The binder covered a surface of the target, a PH domain-containing protein from Euteleostomi, made of strands, neighboring loops and a stretch near the C-terminus. It was an 85-residue minibinder that made contact through its second and third helices and the loop between them.

Target: MQDCRVFSHNQLSGNLLRKFKNSNGWQKLWVVFTNFSLFFYKSHQDDYPLASLPLLGYSVTIPSDSENIHKDYVFKLHFKSHVYYFRSESEYSFERWMEVIRSATTSASRNQVPSRKETSPY

Starting binder: MSLEEKVFKKSLKRLRKELKKNKISKKTQKAAIKVFKQQFAKQVKAAAALAPSPSDYPDTLKEGISALVDRLVFYAQQIKKLEQQ

Structure prediction before any mutation:
């Protein structure tokens, strides 16, 4: 059962569920990881992303029990006061997303600032 | 004043304050402010599209713009570090 697609070593796409900030609701989005950034679409059929998130400066972690998230396969992206929760629909997809996102957020492997402003801010 | 005008004005003020606080060069400050102005309308569209319901739009917009400001300050700090090499 395929809920994500690996295009290359550094590219991944698939559905992720994004948590609403102050609710237990999750929004299903088509997400593309490429060029150290996430791009968000309403569906895989859309030509243009709704928003993007360059990952430079972000950290990825697994939520703690105190965060009261009662779902499997959840990861957290955070930068300063900005926190985003995402959930995969399978262990396989979760491991793939964690692999590419950890790689993109590791300061030891990145020396550059994203150069394209028109696709940057969310 | 509309929500968007309030957010724009408040966020631009915060961006300018943070850039000065971090001793960002005048050239880089000007560039960051230009990008903020250019990207604001795009963030409004993104918030409208990403908000799960119309009632979520104000918070979605505020979060998106706050993240834009923080990223621009962060990028400016990175440019400052490279200029010192």

All structures, and all gains, losses and ties in binding, were computed rather than measured. Each step edited the running best and was compared with it. Residues belong to the binder unless labeled as the target's.

## Step 1: L50I

L50, in helix 2, lay against target L29, L50 and Y122, and its backbone hydrogen-bonded to target Q27. Under L50I, predicted affinity fell sharply. Of those partners, isoleucine kept only target L50. Branching next to the backbone probably suited this hydrophobic patch poorly.

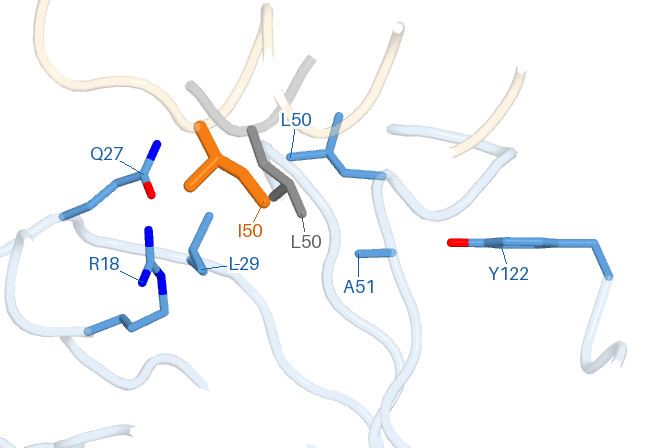
L50I near target Q27, L29, L50 and Y122, with the old side chain gray, the new one orange and target residues blue. Dashes in these pictures mark polar contacts in a single prediction; the text counts only contacts that most of the models share.

## Step 2: R71Q

R71, in helix 3, only grazed target P54, F79 and P121. R71Q improved predicted binding and entered the running best. The pose shifted, and glutamine rested against target P54 and F79 while hydrogen-bonding to the backbone of target P54 and L56. A shorter, neutral amide apparently matched this backbone better than arginine did.

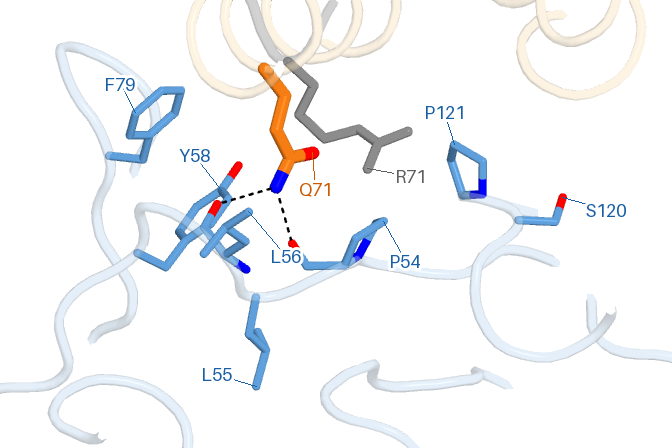
R71Q near target P54, L56 and F79.

## Step 3: K42L

K42, in helix 2, had no stable contact with the target. Predicted affinity after K42L was essentially unchanged, and the edit was dropped. Leucine found no steady partner either, which probably explains the tie.

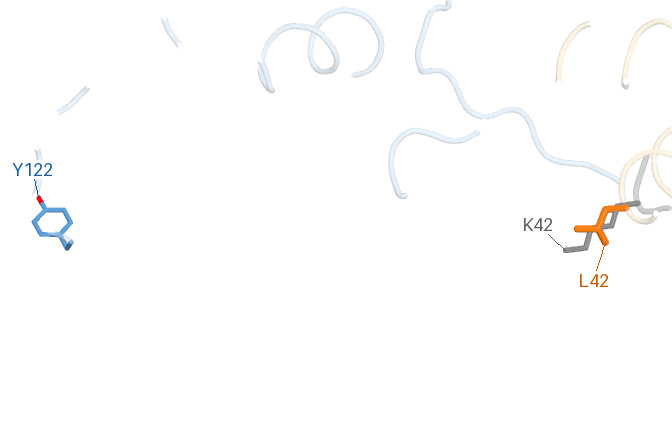
K42L near target Y122.

## Step 4: Q39N+L50F

In the shifted pose, Q39 in helix 2 lacked a steady partner, and L50 only brushed the target around R18 and L29. The outcome of Q39N+L50F was a loss of predicted binding. N39 made no lasting contact, while F50 met target R18, L29, F40, L50 and A51. A46 lost its contact with target A51, so the ring may have displaced the helix, although neither edit was tested alone.

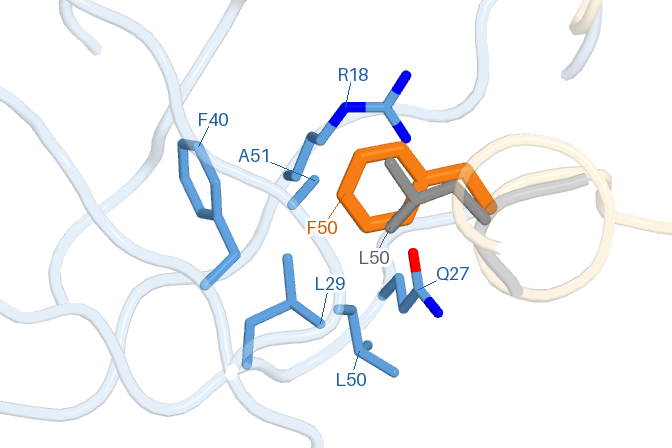
L50F near target R18, L29, F40, L50 and A51.

## Step 5: P52K

P52, in the loop, sat against target F20. With P52K, the direction of predicted binding was upward, and the edit joined R71Q in the running best. Lysine kept that contact and added a hydrogen bond to target S23. Its long chain and polar tip likely served both neighbors.

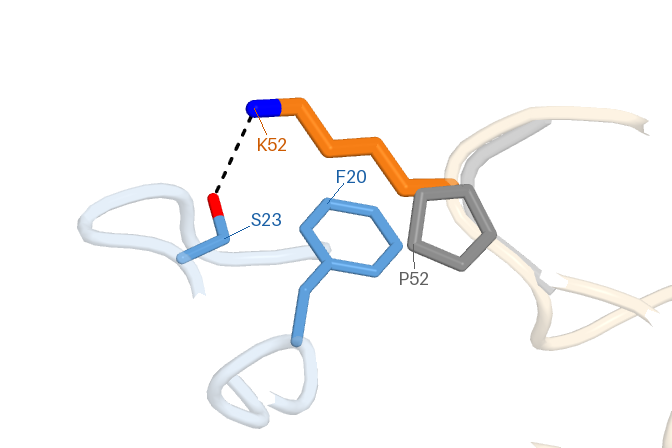
P52K near target F20 and S23.

## Step 6: A51F

A51, also in the loop, made glancing contact with target F20. Under A51F, modelled affinity dropped steeply. The ring came no more firmly into contact, and two hydrogen bonds disappeared: A49's backbone to target Q27, and E63 to target Y84. The added bulk may have disturbed the loop.

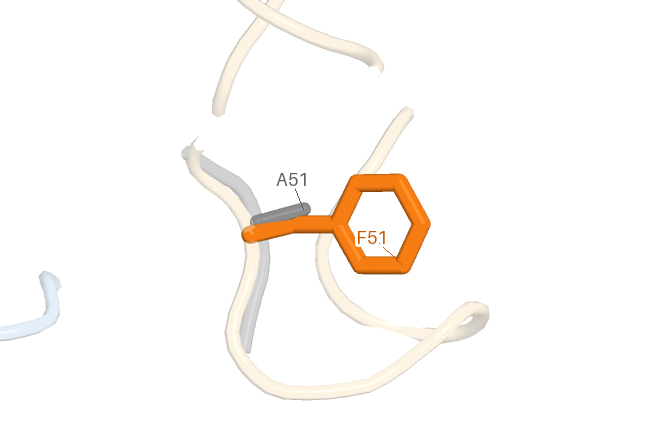
A51F, with no target residue near enough to draw.

## Step 7: G64Q+A67I

In helix 3, G64 had no steady partner and A67 rested on target H82. G64Q+A67I greatly impaired predicted binding. Q64 hydrogen-bonded to target Y84, and I67 touched target H82 and Y84. However, Q71 lost its packing with target P54, and the same two hydrogen bonds as in step 6 vanished. This step alone could not separate the edits.

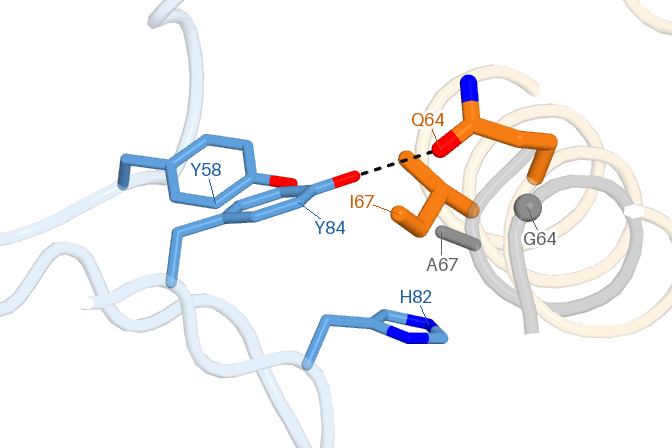
G64Q+A67I near target Y58, H82 and Y84.

## Step 8: Q39S

Q39 still had no consistent target contact. Computed affinity after Q39S was about the same, and glutamine stayed. Serine only skimmed target Y122, suggesting that this position contributed little in this pose.

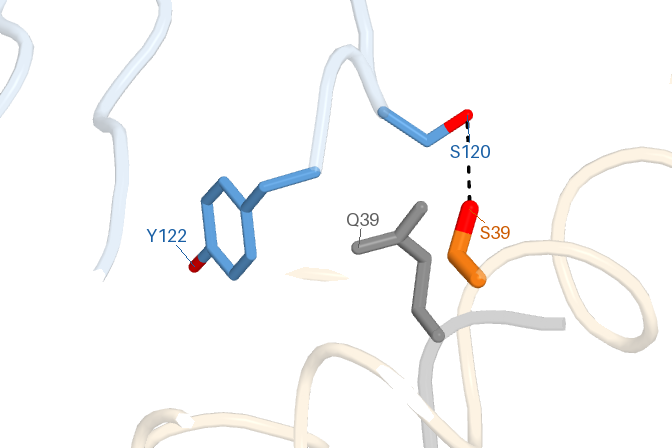
Q39S near target S120 and Y122.

## Step 9: A67I

A67, against target H82, was now edited alone. The outcome of A67I was a large loss of predicted binding, so this edit could account for step 7. Isoleucine again reached target Y84, but E63 lost its bond to that residue, and Q71 lost both its packing with target P54 and its bond to target L56. Alanine probably let the helix sit closer.

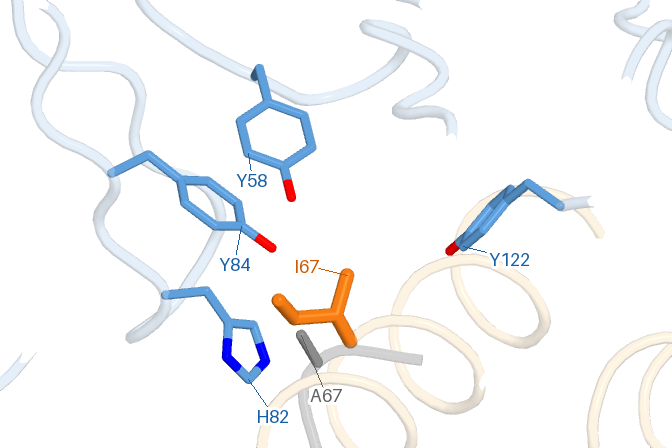
A67I near target H82 and Y84.

## Step 10: D70T

D70, in helix 3, contacted target K80 and H82 and hydrogen-bonded to the histidine. With D70T, predicted binding went far downward. The variant could not be placed reliably on the target, so its contacts were uncertain. Aspartate's negative charge and hydrogen bond plausibly helped locate the helix beside the lysine and histidine.

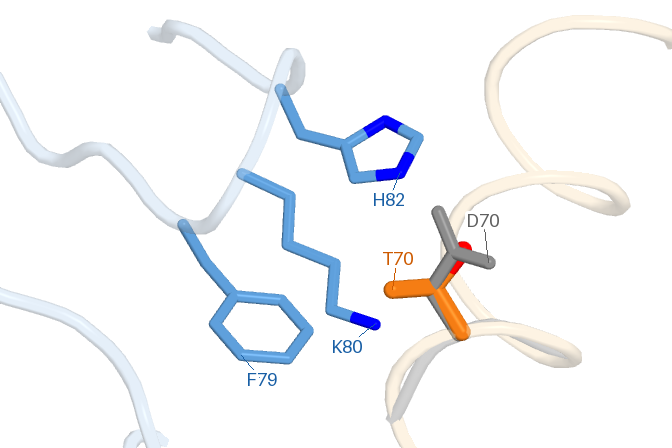
D70T, overlaid on the earlier pose, near target F79, K80 and H82.

## Step 11: A46I

A46, in helix 2, lay against target A51. Under A46I, expected affinity declined greatly. Isoleucine kept that contact, but the bond from E63 to target Y84 was lost. A larger side chain in a close fit may have tilted the binder.

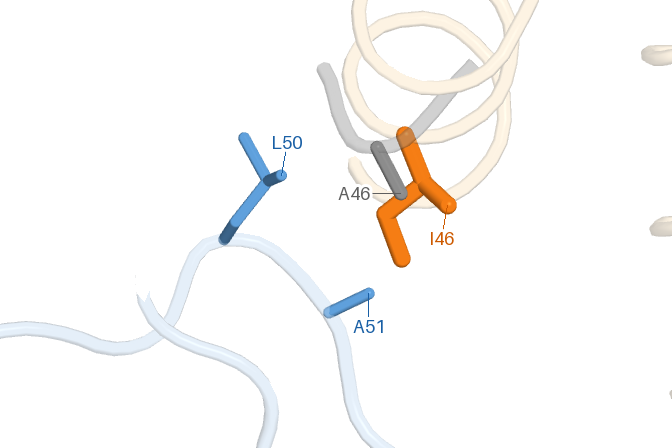
A46I near target L50 and A51.

## Step 12: L50N

In the running best, L50 touched the target's own L50. L50N severely impaired modelled binding. Asparagine exchanged that contact for a hydrogen bond to target R18, and E63 again lost target Y84. The polar bond apparently could not replace leucine's hydrophobic fit.

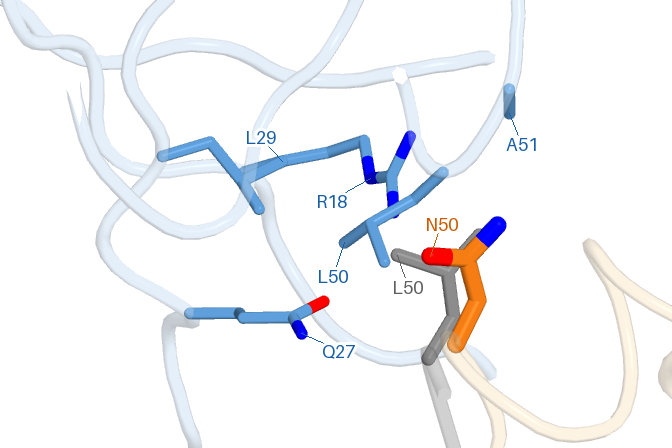
L50N near target R18, L29 and L50.

## Step 13: K45R

K45, in helix 2, lightly touched target L50. Predicted affinity after K45R was roughly unchanged, and lysine stayed. Arginine made no steady contact, consistent with a peripheral position that tolerated either positive side chain.

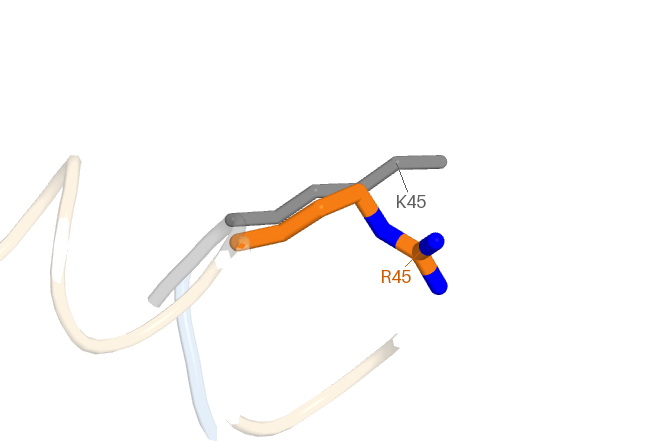
K45R, with no target residue near enough to draw.

## Step 14: A51K+S66K

A51 grazed target F20, and S66 in helix 3 grazed target H82. The outcome of A51K+S66K was a large predicted loss of binding. K66 settled against target H82, K51 remained marginal, and E63 lost its bond to target Y84. Step 6 made bulk at position 51 a suspect, but neither edit was isolated.

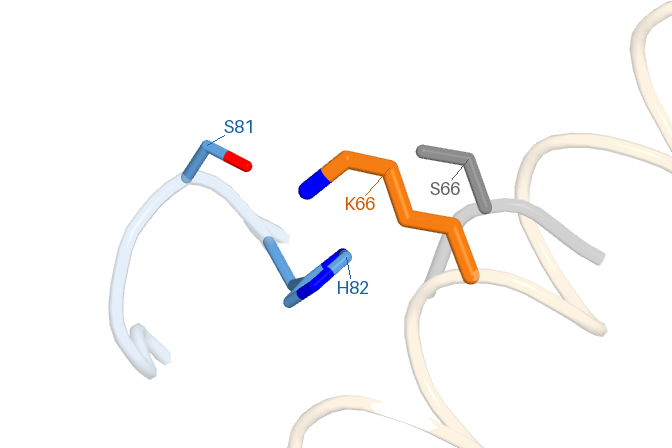
S66K near target S81 and H82.

## Step 15: G64F+Y75R

G64 lacked a steady contact, while Y75 in helix 3 lay against target L56. With G64F+Y75R, predicted binding moved upward, and both edits entered the running best. R75 kept target L56, added target Y122 and hydrogen-bonded to the backbone of target P121, whereas F64 only brushed target Y84. The pose shifted, bringing A31 and A32 onto the target's C-terminal stretch, which may explain the gain, though neither edit could be credited alone. The bonds from A49 to target Q27 and E63 to target Y84 were lost, so neither appeared essential.

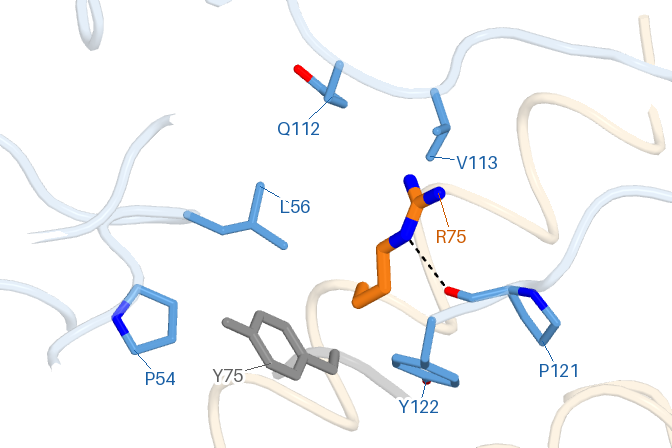
Y75R near target L56, P121 and Y122.

## Step 16: L50Y

L50 now contacted target L29 and A51, with a backbone hydrogen bond to target R18. Under L50Y, predicted affinity fell sharply. Tyrosine instead lay along target R18 and hydrogen-bonded to the backbone of target K19. Like the other replacements here, it seemed unable to reproduce leucine's fit.

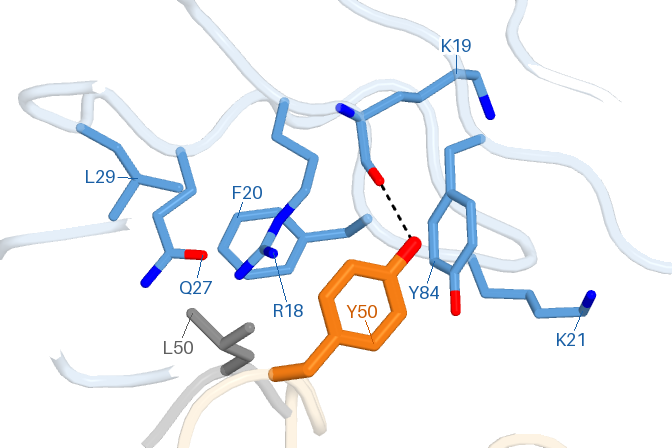
L50Y near target R18, K19 and L29.

## The resulting design

The overall best carried P52K+G64F+R71Q+Y75R. It was predicted to bind far better than the start, with a confidently modelled interface.

Final binder: MSLEEKVFKKSLKRLRKELKKNKISKKTQKAAIKVFKQQFAKQVKAAAALAKSPSDYPDTLKEFISALVDQLVFRAQQIKKLEQQ

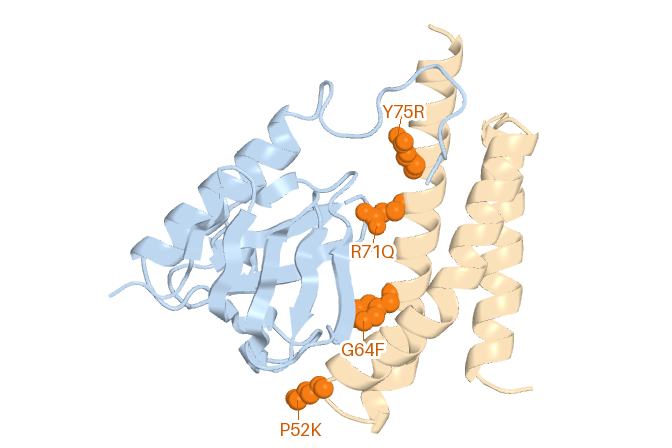
The final complex, with the target pale blue, the binder pale orange and side chains that differ from the start as orange spheres.

## What this target wants

Along helix 3, the predictions favored aspartate at 70 beside target K80 and H82, and glutamine at 71 bonding to the backbone of target P54 and L56. F74, never edited, covered target L56, G57 and F79. Arginine at 75, tested only together with phenylalanine at 64, engaged target P121 and Y122, a stretch also contacted by A31, A32, V35, L72, A76 and I79.

In helix 2 and the loop, the predictions favored leucine at 50 against target L29 and A51, and lysine at 52 reaching target F20 and S23. They favored alanine over the bulkier residues tried at 46, 51 and 67, and disfavored threonine at 70 and branched-at-the-backbone, aromatic or polar replacements at 50. Single edits at 39, 42 and 45 made little difference. New contacts often accompanied predicted losses, so they are best judged by what they displace elsewhere.